Interviewer: The target is a bacterial intracellular proteinase inhibitor BsuPI domain-containing protein.

Target sequence: MLTGYLFSQEGRPFEITVTPRYVDEKRIVVNVQLTNLTNKPLDYLEGFLLERSSSRKLLDEKRVVLTAGYEPSLETGFASTKSMSYEVSKGKPNTYEFVISKLKFFGESKIFTWHPKAGYIRIE

Starting minibinder: MTLKEALKKFDIELLRQIGRDLPNDKEIAEKLGISEEVVKEIRKLYKESKGIDFDDAVEKIKNQ

Backbone model:
Amino acid sequence: MLTGYLFSQEGRPFEITVTPRYVDEKRIVVNVQLTNLTNKPLDYLEGFLLERSSSRKLLDEKRVVLTAGYEPSLETGFASTKSMSYEVSKGKPNTYEFVISKLKFFGESKIFTWHPKAGYIRIE
Amino acid sequence: MTLKEALKKFDIELLRQIGRDLPNDKEIAEKLGISEEVVKEIRKLYKESKGIDFDDAVEKIKNQ
């Protein structure tokens, strides 16, 4: 029976969706959603929402806390969402990206950063 | 691996994470296969660029 013997790779630990939406001709609201796909609740997670021009120049860098230490842990399969406002670009549209900076799992003392190619890197 | 070689190999967002005050140079160096000295140079570059100018600073070195 071959179907029962596949070694699964650990899937990606986070699903990140960044959705810019025009509110009017001068304002964009950028929604950041992170879903915890790990098998452990998150006690804390922050990162940076990056605004870039169409030529990839970094225009802005905002710290976003998606799960704060005083909040209930972000359980497996659940998502946290935050929104930020920006001005509409005068030319070609700006792009938006969220990158994780720091996270801590429930019941653990270690603090990590995370990158899709490097995985977890302990910082504390 | 030299600083220039590392800047060419790794994507800009990973380099930015290193520069943005990730304190464990030894673990970063081991994970990425570079020396602690190169990690410290990336950090210095980020600080000197004040973050917002980091991408330009990286490109300048890559083109030396």

All structures and binding outcomes here are computed, not measured.

With this binder as the template, what does Lys31Thr do?

Designer: Lys31, in helix 3, hydrogen-bonds to the backbone of target Tyr120 and rests on target Ile121. The variant ranks about the same, so the template stays. Threonine keeps only the Ile121 contact, suggesting the hydrogen bond adds little.

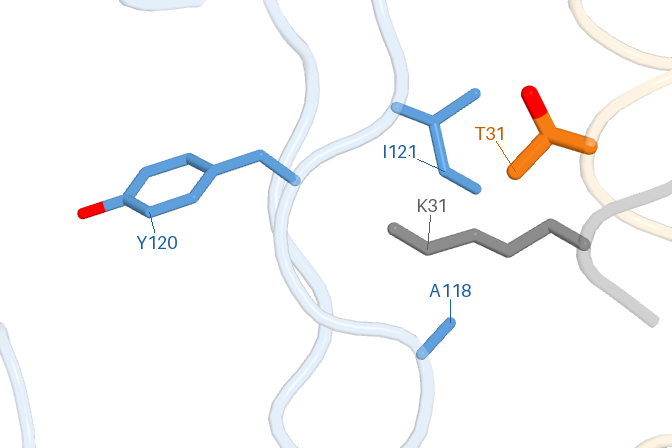
Lys31Thr near target Tyr120 and Ile121, with the old side chain gray, the new one orange and target residues blue. These views use one predicted model apiece and draw its polar contacts as dashes; the text follows the consensus of the predictions, so the two can differ.

Interviewer: What about Glu13Asn, in helix 2?

Designer: Glu13 forms a salt bridge with target Arg52 and touches target Val99, close to target Glu97. The swap is predicted to boost binding and joins the template. Asparagine keeps the Val99 contact and hydrogen-bonds to both charged residues, probably relieving repulsion between the glutamates.

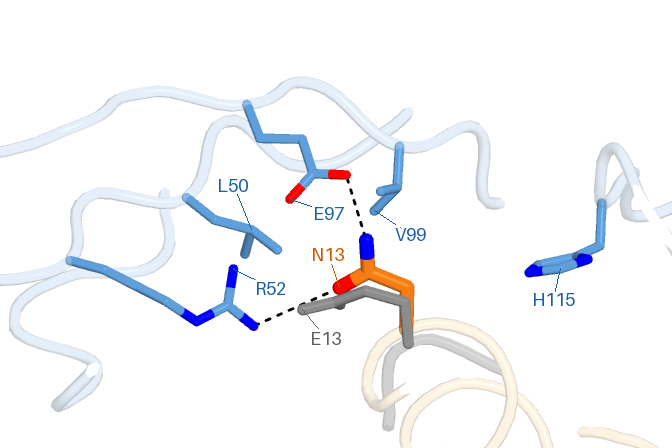
Glu13Asn beside target Arg52, Glu97 and Val99.

Interviewer: And Asn24Leu/Asp25Pro, where a loop enters helix 3?

Designer: Neither original residue contacts the target consistently. The pair ranks higher and is carried forward. Leu24 lies against target Arg122 and Ile123, while Pro25 makes no lasting contact. Added hydrophobic packing or a stiffer helix start could be responsible.

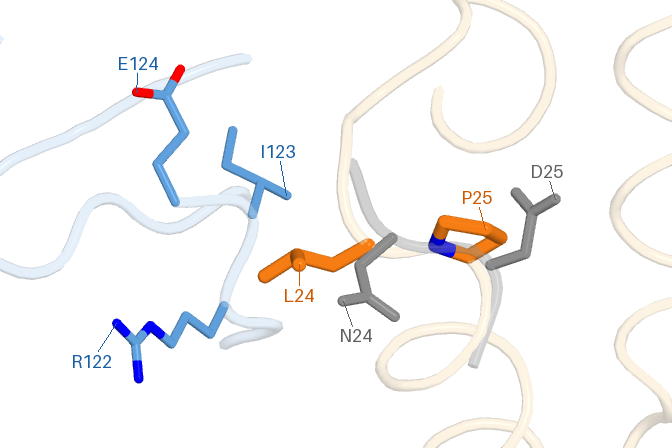
Asn24Leu/Asp25Pro near target Arg122 and Ile123, with the old binder overlaid on the new pose.

Interviewer: How does Asn13Met/Leu14Phe fare?

Designer: Asn13 hydrogen-bonds to target Glu97, and Leu14 leans on target His115. This variant is predicted to bind far worse and is dropped. Met13 touches target Leu50, Glu97 and Val99, and Phe14 touches target His115 and Ala118. The lost hydrogen bond or the ring's bulk may outweigh the extra packing.

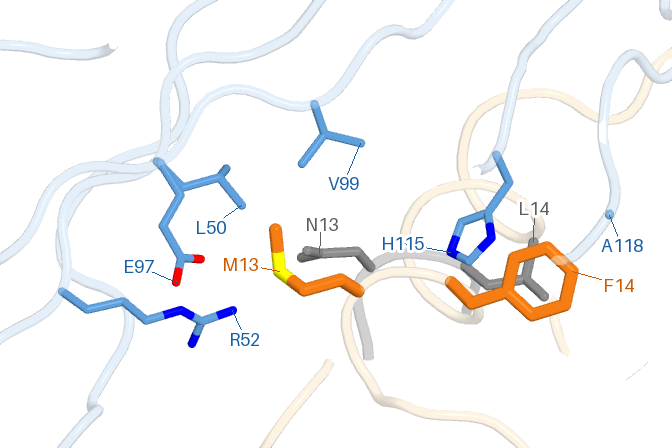
Asn13Met/Leu14Phe among target Leu50, Glu97, His115 and Ala118.

Interviewer: What happens with Asn13Tyr/Arg16Asn/Ile52Ala/Asp53Gln?

Designer: Asn13 bonds to target Glu97, and Arg16 pairs with target Glu61 near target Arg52. In a later loop, Ile52 contacts target Leu58 and Asp60, and Asp53 grazes target Lys57. The combination ranks far lower, so the template stands. Its placement on the target is too uncertain to describe new contacts or blame one swap.

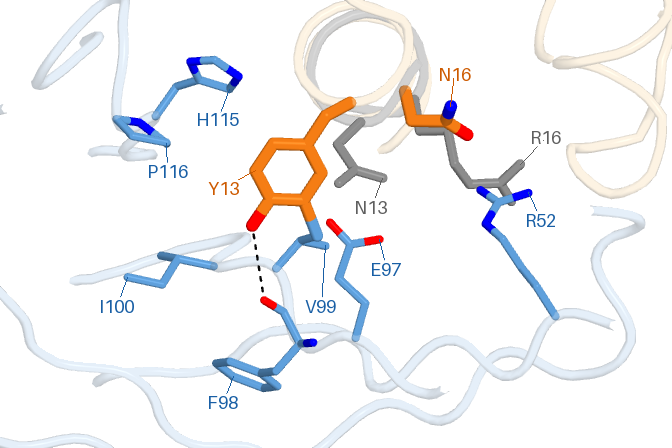
Asn13Tyr/Arg16Asn near target Arg52, Glu97 and Val99.

Interviewer: And Asn13Glu/Gln17Leu/Asp21Tyr/Leu24Asp?

Designer: Asn13 meets target Glu97, and Leu24 covers target Arg122 and Ile123. In helix 2, Gln17 hydrogen-bonds to target Thr113 and the backbone of target Ile100 and Trp114, while Asp21 has no regular partner. The variant is expected to be a much weaker binder and is set aside. Tyr21 gains target Ser101, Lys102 and Ile123, but Leu17 and Asp24 only skim the surface, and Glu13 again sits near Glu97. Repulsion and lost contacts could both contribute.

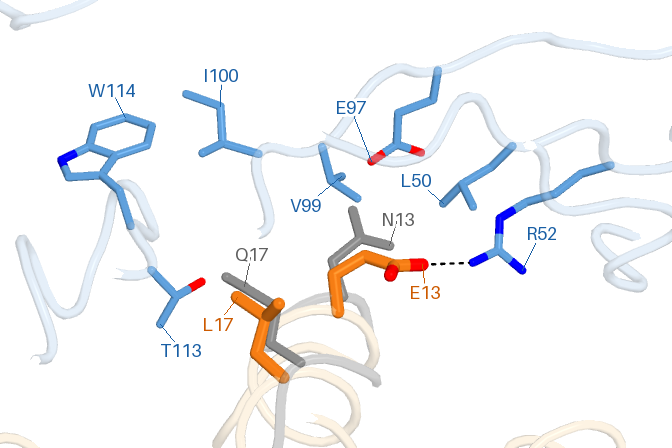
Asn13Glu/Gln17Leu near target Glu97, Ile100 and Trp114.

Interviewer: What does Leu14Ser do?

Designer: Leu14 sits against target His115. Serine is predicted to diminish binding, so leucine stays. Ser14 hydrogen-bonds to that histidine, but binder Asp11 loses its own bond there, and binder Gln17 loses contacts too. Leucine's packing may steady its neighbours.

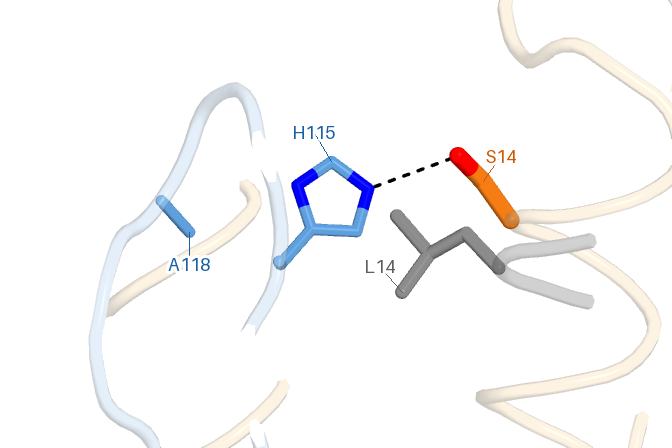
Leu14Ser beside target His115 and Ala118.

Interviewer: How about Asp53Glu?

Designer: Asp53 only brushes target Lys57. The variant is predicted to bind better and becomes the template. Glu53 has no consistent partner, so the contacts do not explain the gain.

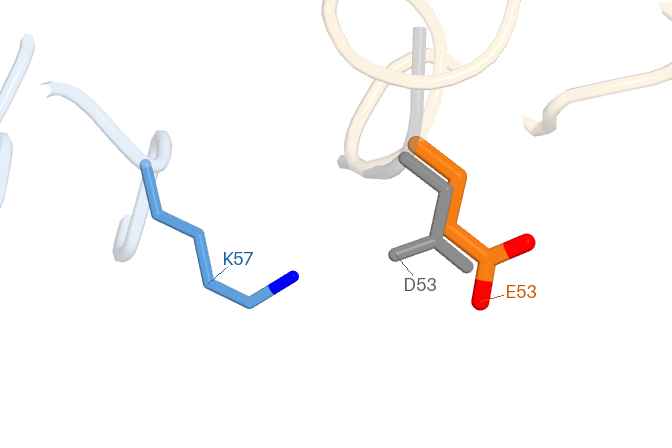
Asp53Glu near target Lys57.

Interviewer: What comes of the round with Gln17Ile/Ile52Val?

Designer: Gln17 hydrogen-bonds to target Ile100, Thr113 and Trp114, and Ile52 lies along target Leu58, Leu59 and Asp60. The pair ranks lower and is not kept. Ile17 touches target Thr113 and His115 without those bonds, while the shorter Val52 scarcely reaches Leu58. Either loss might matter.

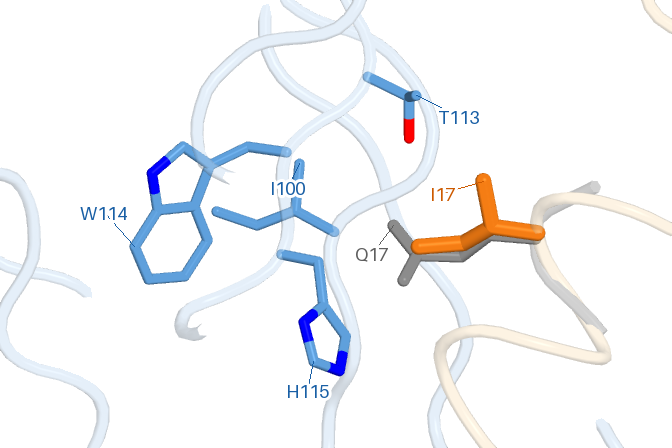
Gln17Ile among target Ile100, Thr113, Trp114 and His115.

Interviewer: And Tyr46Asn, in helix 4?

Designer: Tyr46 hydrogen-bonds to target Glu61. With asparagine, the design is predicted to bind worse, so tyrosine remains. Asn46 makes no stable contact, probably because it is too short, and binder Gln17 and Lys31 each lose hydrogen bonding to the target backbone.

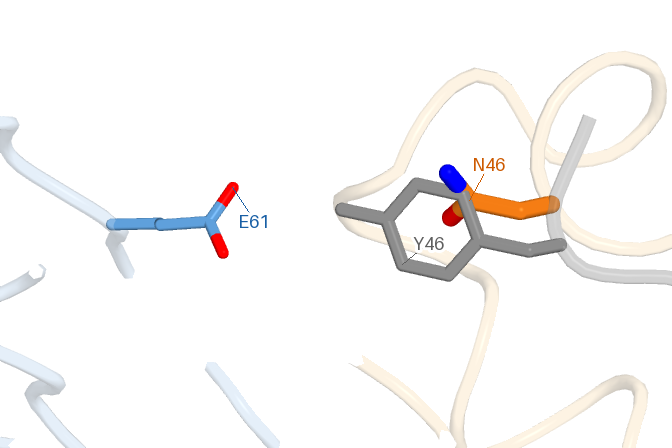
Tyr46Asn near target Glu61.

Interviewer: What about Asp21Ser?

Designer: In the current template, Asp21 hydrogen-bonds to target Ser101. Serine ranks lower, leaving the template unchanged. It touches target Ile123 instead, which apparently does not make up for the lost bond.

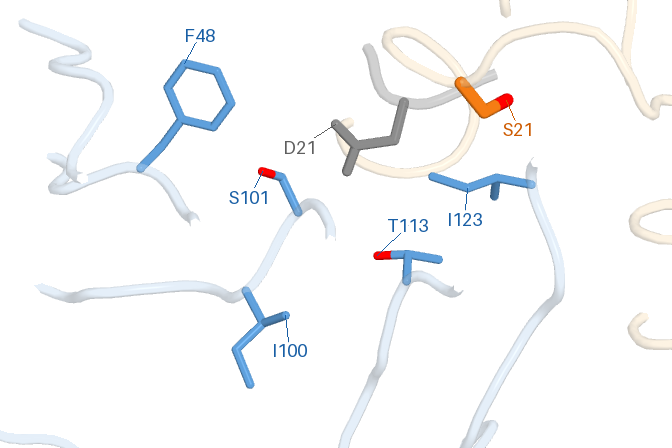
Asp21Ser near target Ser101 and Ile123.

Interviewer: How does Gln17Leu/Leu22Ala/Glu27Ser/Ile28Val turn out?

Designer: Gln17 bonds to target Ile100, Thr113 and Trp114, and loop residue Leu22 grazes target Ile123. In helix 3, Glu27 rests on target Arg122 and Ile28 on target Ile121. The result is expected to be a stronger binder, and all four swaps enter the template. Leu17 and binder Pro23 now lie against Thr113, while the three smaller replacements touch the target only lightly. They may let the loop settle differently, but no swap can be credited alone. Glutamine's hydrogen bonds appear dispensable in this setting.

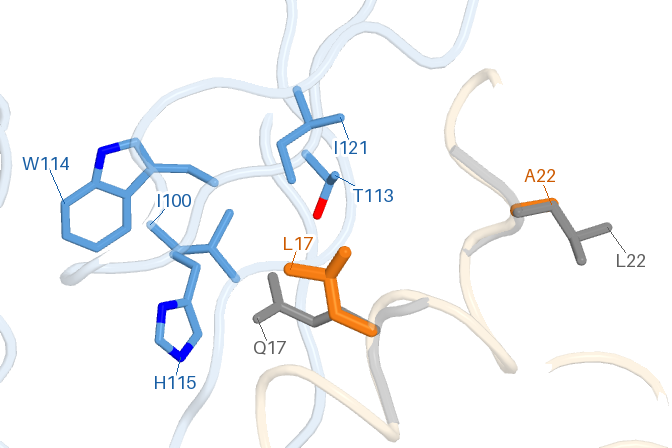
Gln17Leu/Leu22Ala near target Thr113, Trp114 and Ile121.

Interviewer: And Ile12Gln, in helix 2?

Designer: Ile12 makes only glancing contact with target Arg52. The swap is predicted to diminish binding sharply and is discarded. Gln12 has no regular target partner, so contacts explain little. Perhaps isoleucine supports the binder's own fold.

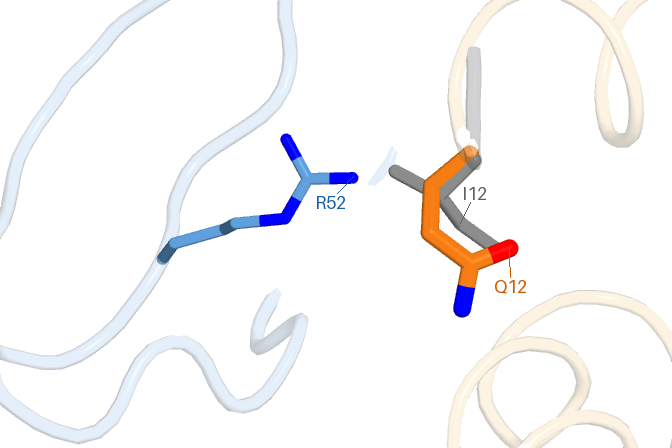
Ile12Gln near target Arg52.

Interviewer: What does Arg20Val do, further along that helix?

Designer: Arg20 lies on target Phe48 and forms a salt bridge with target Glu61. Valine ranks far lower, so arginine stays. Val20 still touches Phe48 but cannot pair with the glutamate, and binder Asp21 loses target Ser101. Both reach and charge probably count.

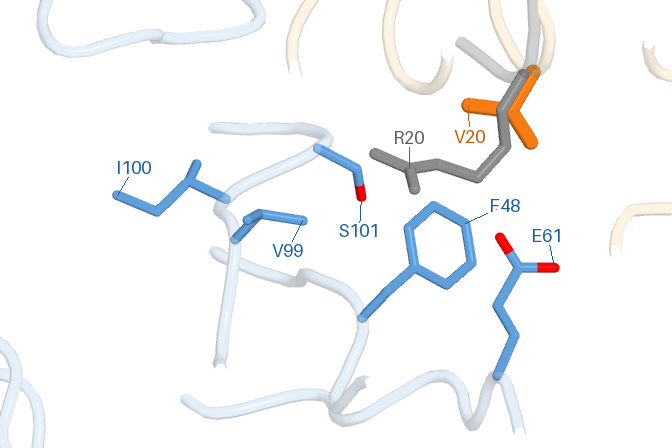
Arg20Val beside target Phe48 and Glu61.

Interviewer: How about Asn13Leu/Asp21Tyr/Leu24Thr/Leu32Phe?

Designer: Asn13 bonds to target Glu97, and Asp21 to target Ser101. Leu24 covers target Arg122 and Ile123, sharing a backbone hydrogen bond with the arginine, and Leu32, in helix 3, brushes target Ala118. This variant is predicted to bind much worse and is dropped. Tyr21 hydrogen-bonds to target Glu46 and Ser101, and Phe32 meets target Ala118 and Ile121. However, Leu13 cannot bond to Glu97 and Thr24 loses its hold, which may outweigh those additions.

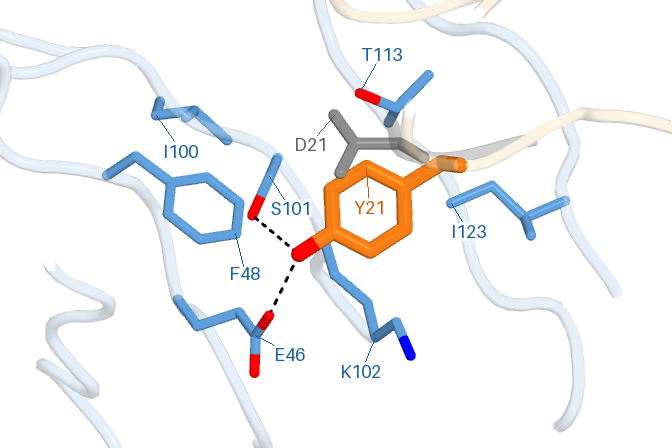
Asp21Tyr among target Glu46, Phe48, Ser101 and Lys102.

Interviewer: And Leu14Ile?

Designer: Leu14 now touches target His115 and Ala118. The isoleucine variant is expected to be a far weaker binder, so the template holds. Ile14 keeps only His115. That small contact change hardly explains the drop, though branching next to the backbone may suit this helical site poorly.

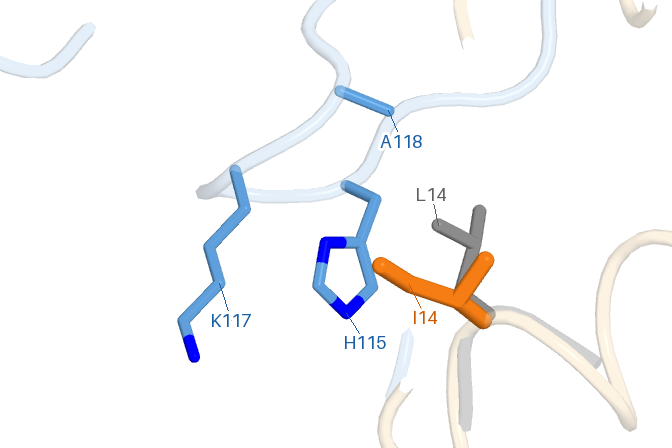
Leu14Ile beside target His115 and Ala118.

Interviewer: What happens in the round with Lys31Tyr/Ile52Leu?

Designer: Lys31 bonds to the backbone of target Tyr120, and Ile52 contacts target Leu58 and Asp60. The pair ranks far lower and is left out. Tyr31 trades the bond for contact with target Ile121, Leu52 keeps the same partners, and binder Leu24 loses its backbone bond to target Arg122. Since threonine at 31 is tolerated in the starting design, tyrosine's bulk or leucine's shape seems a likelier cause than the missing lysine.

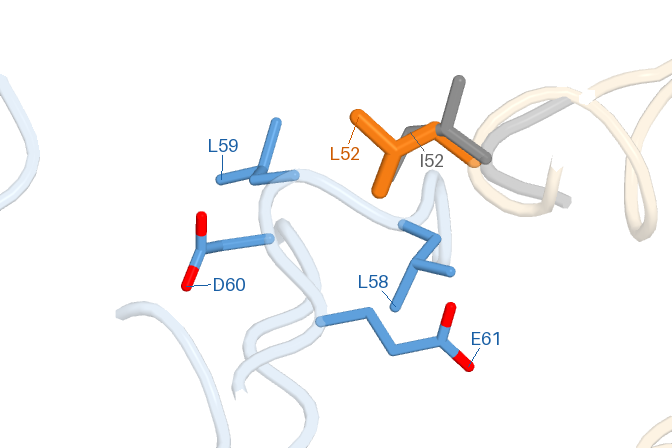
Ile52Leu along target Leu58, Leu59 and Asp60.

Interviewer: Which design ranks highest overall?

Designer: The one carrying Glu13Asn/Gln17Leu/Leu22Ala/Asn24Leu/Asp25Pro/Glu27Ser/Ile28Val/Asp53Glu. It is predicted to bind far better than the start, with a confidently modelled interface.

Its sequence is: MTLKEALKKFDINLLRLIGRDAPLPKSVAEKLGISEEVVKEIRKLYKESKGIEFDDAVEKIKNQ

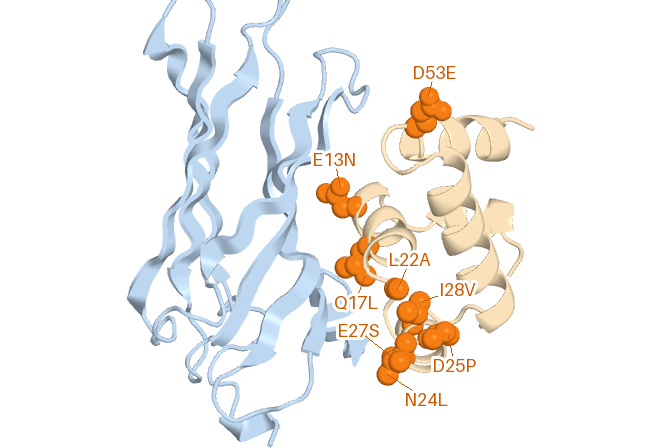
The final complex, with the target pale blue, the binder pale orange and side chains that differ from the start as orange spheres.

Interviewer: So what does this target want from a binder?

Designer: Along helix 2, the predictions favor a neutral, polar asparagine at 13 beside target Glu97, and leucine at 14 against target His115. They also favor a long, positive arginine at 20 reaching target Phe48 and Glu61, and aspartate at 21 bonding to target Ser101.

Elsewhere, they prefer tyrosine at 46 for target Glu61, and hydrophobic leucine at 24, together with Pro25, over target Arg122 and Ile123. Leucine at 17 is favored in company with smaller residues at 22, 27 and 28. Binder Ile12 and Glu53 are preferred for reasons the contacts leave open. Keeping binder Ile52 looks prudent, though it is never swapped alone.

The predictions argue against a negative charge at 13, serine or isoleucine at 14, and short side chains at 20 or 46. Every combination that introduces an aromatic ring also ranks far lower, even with new contacts, although the rings cannot be blamed separately.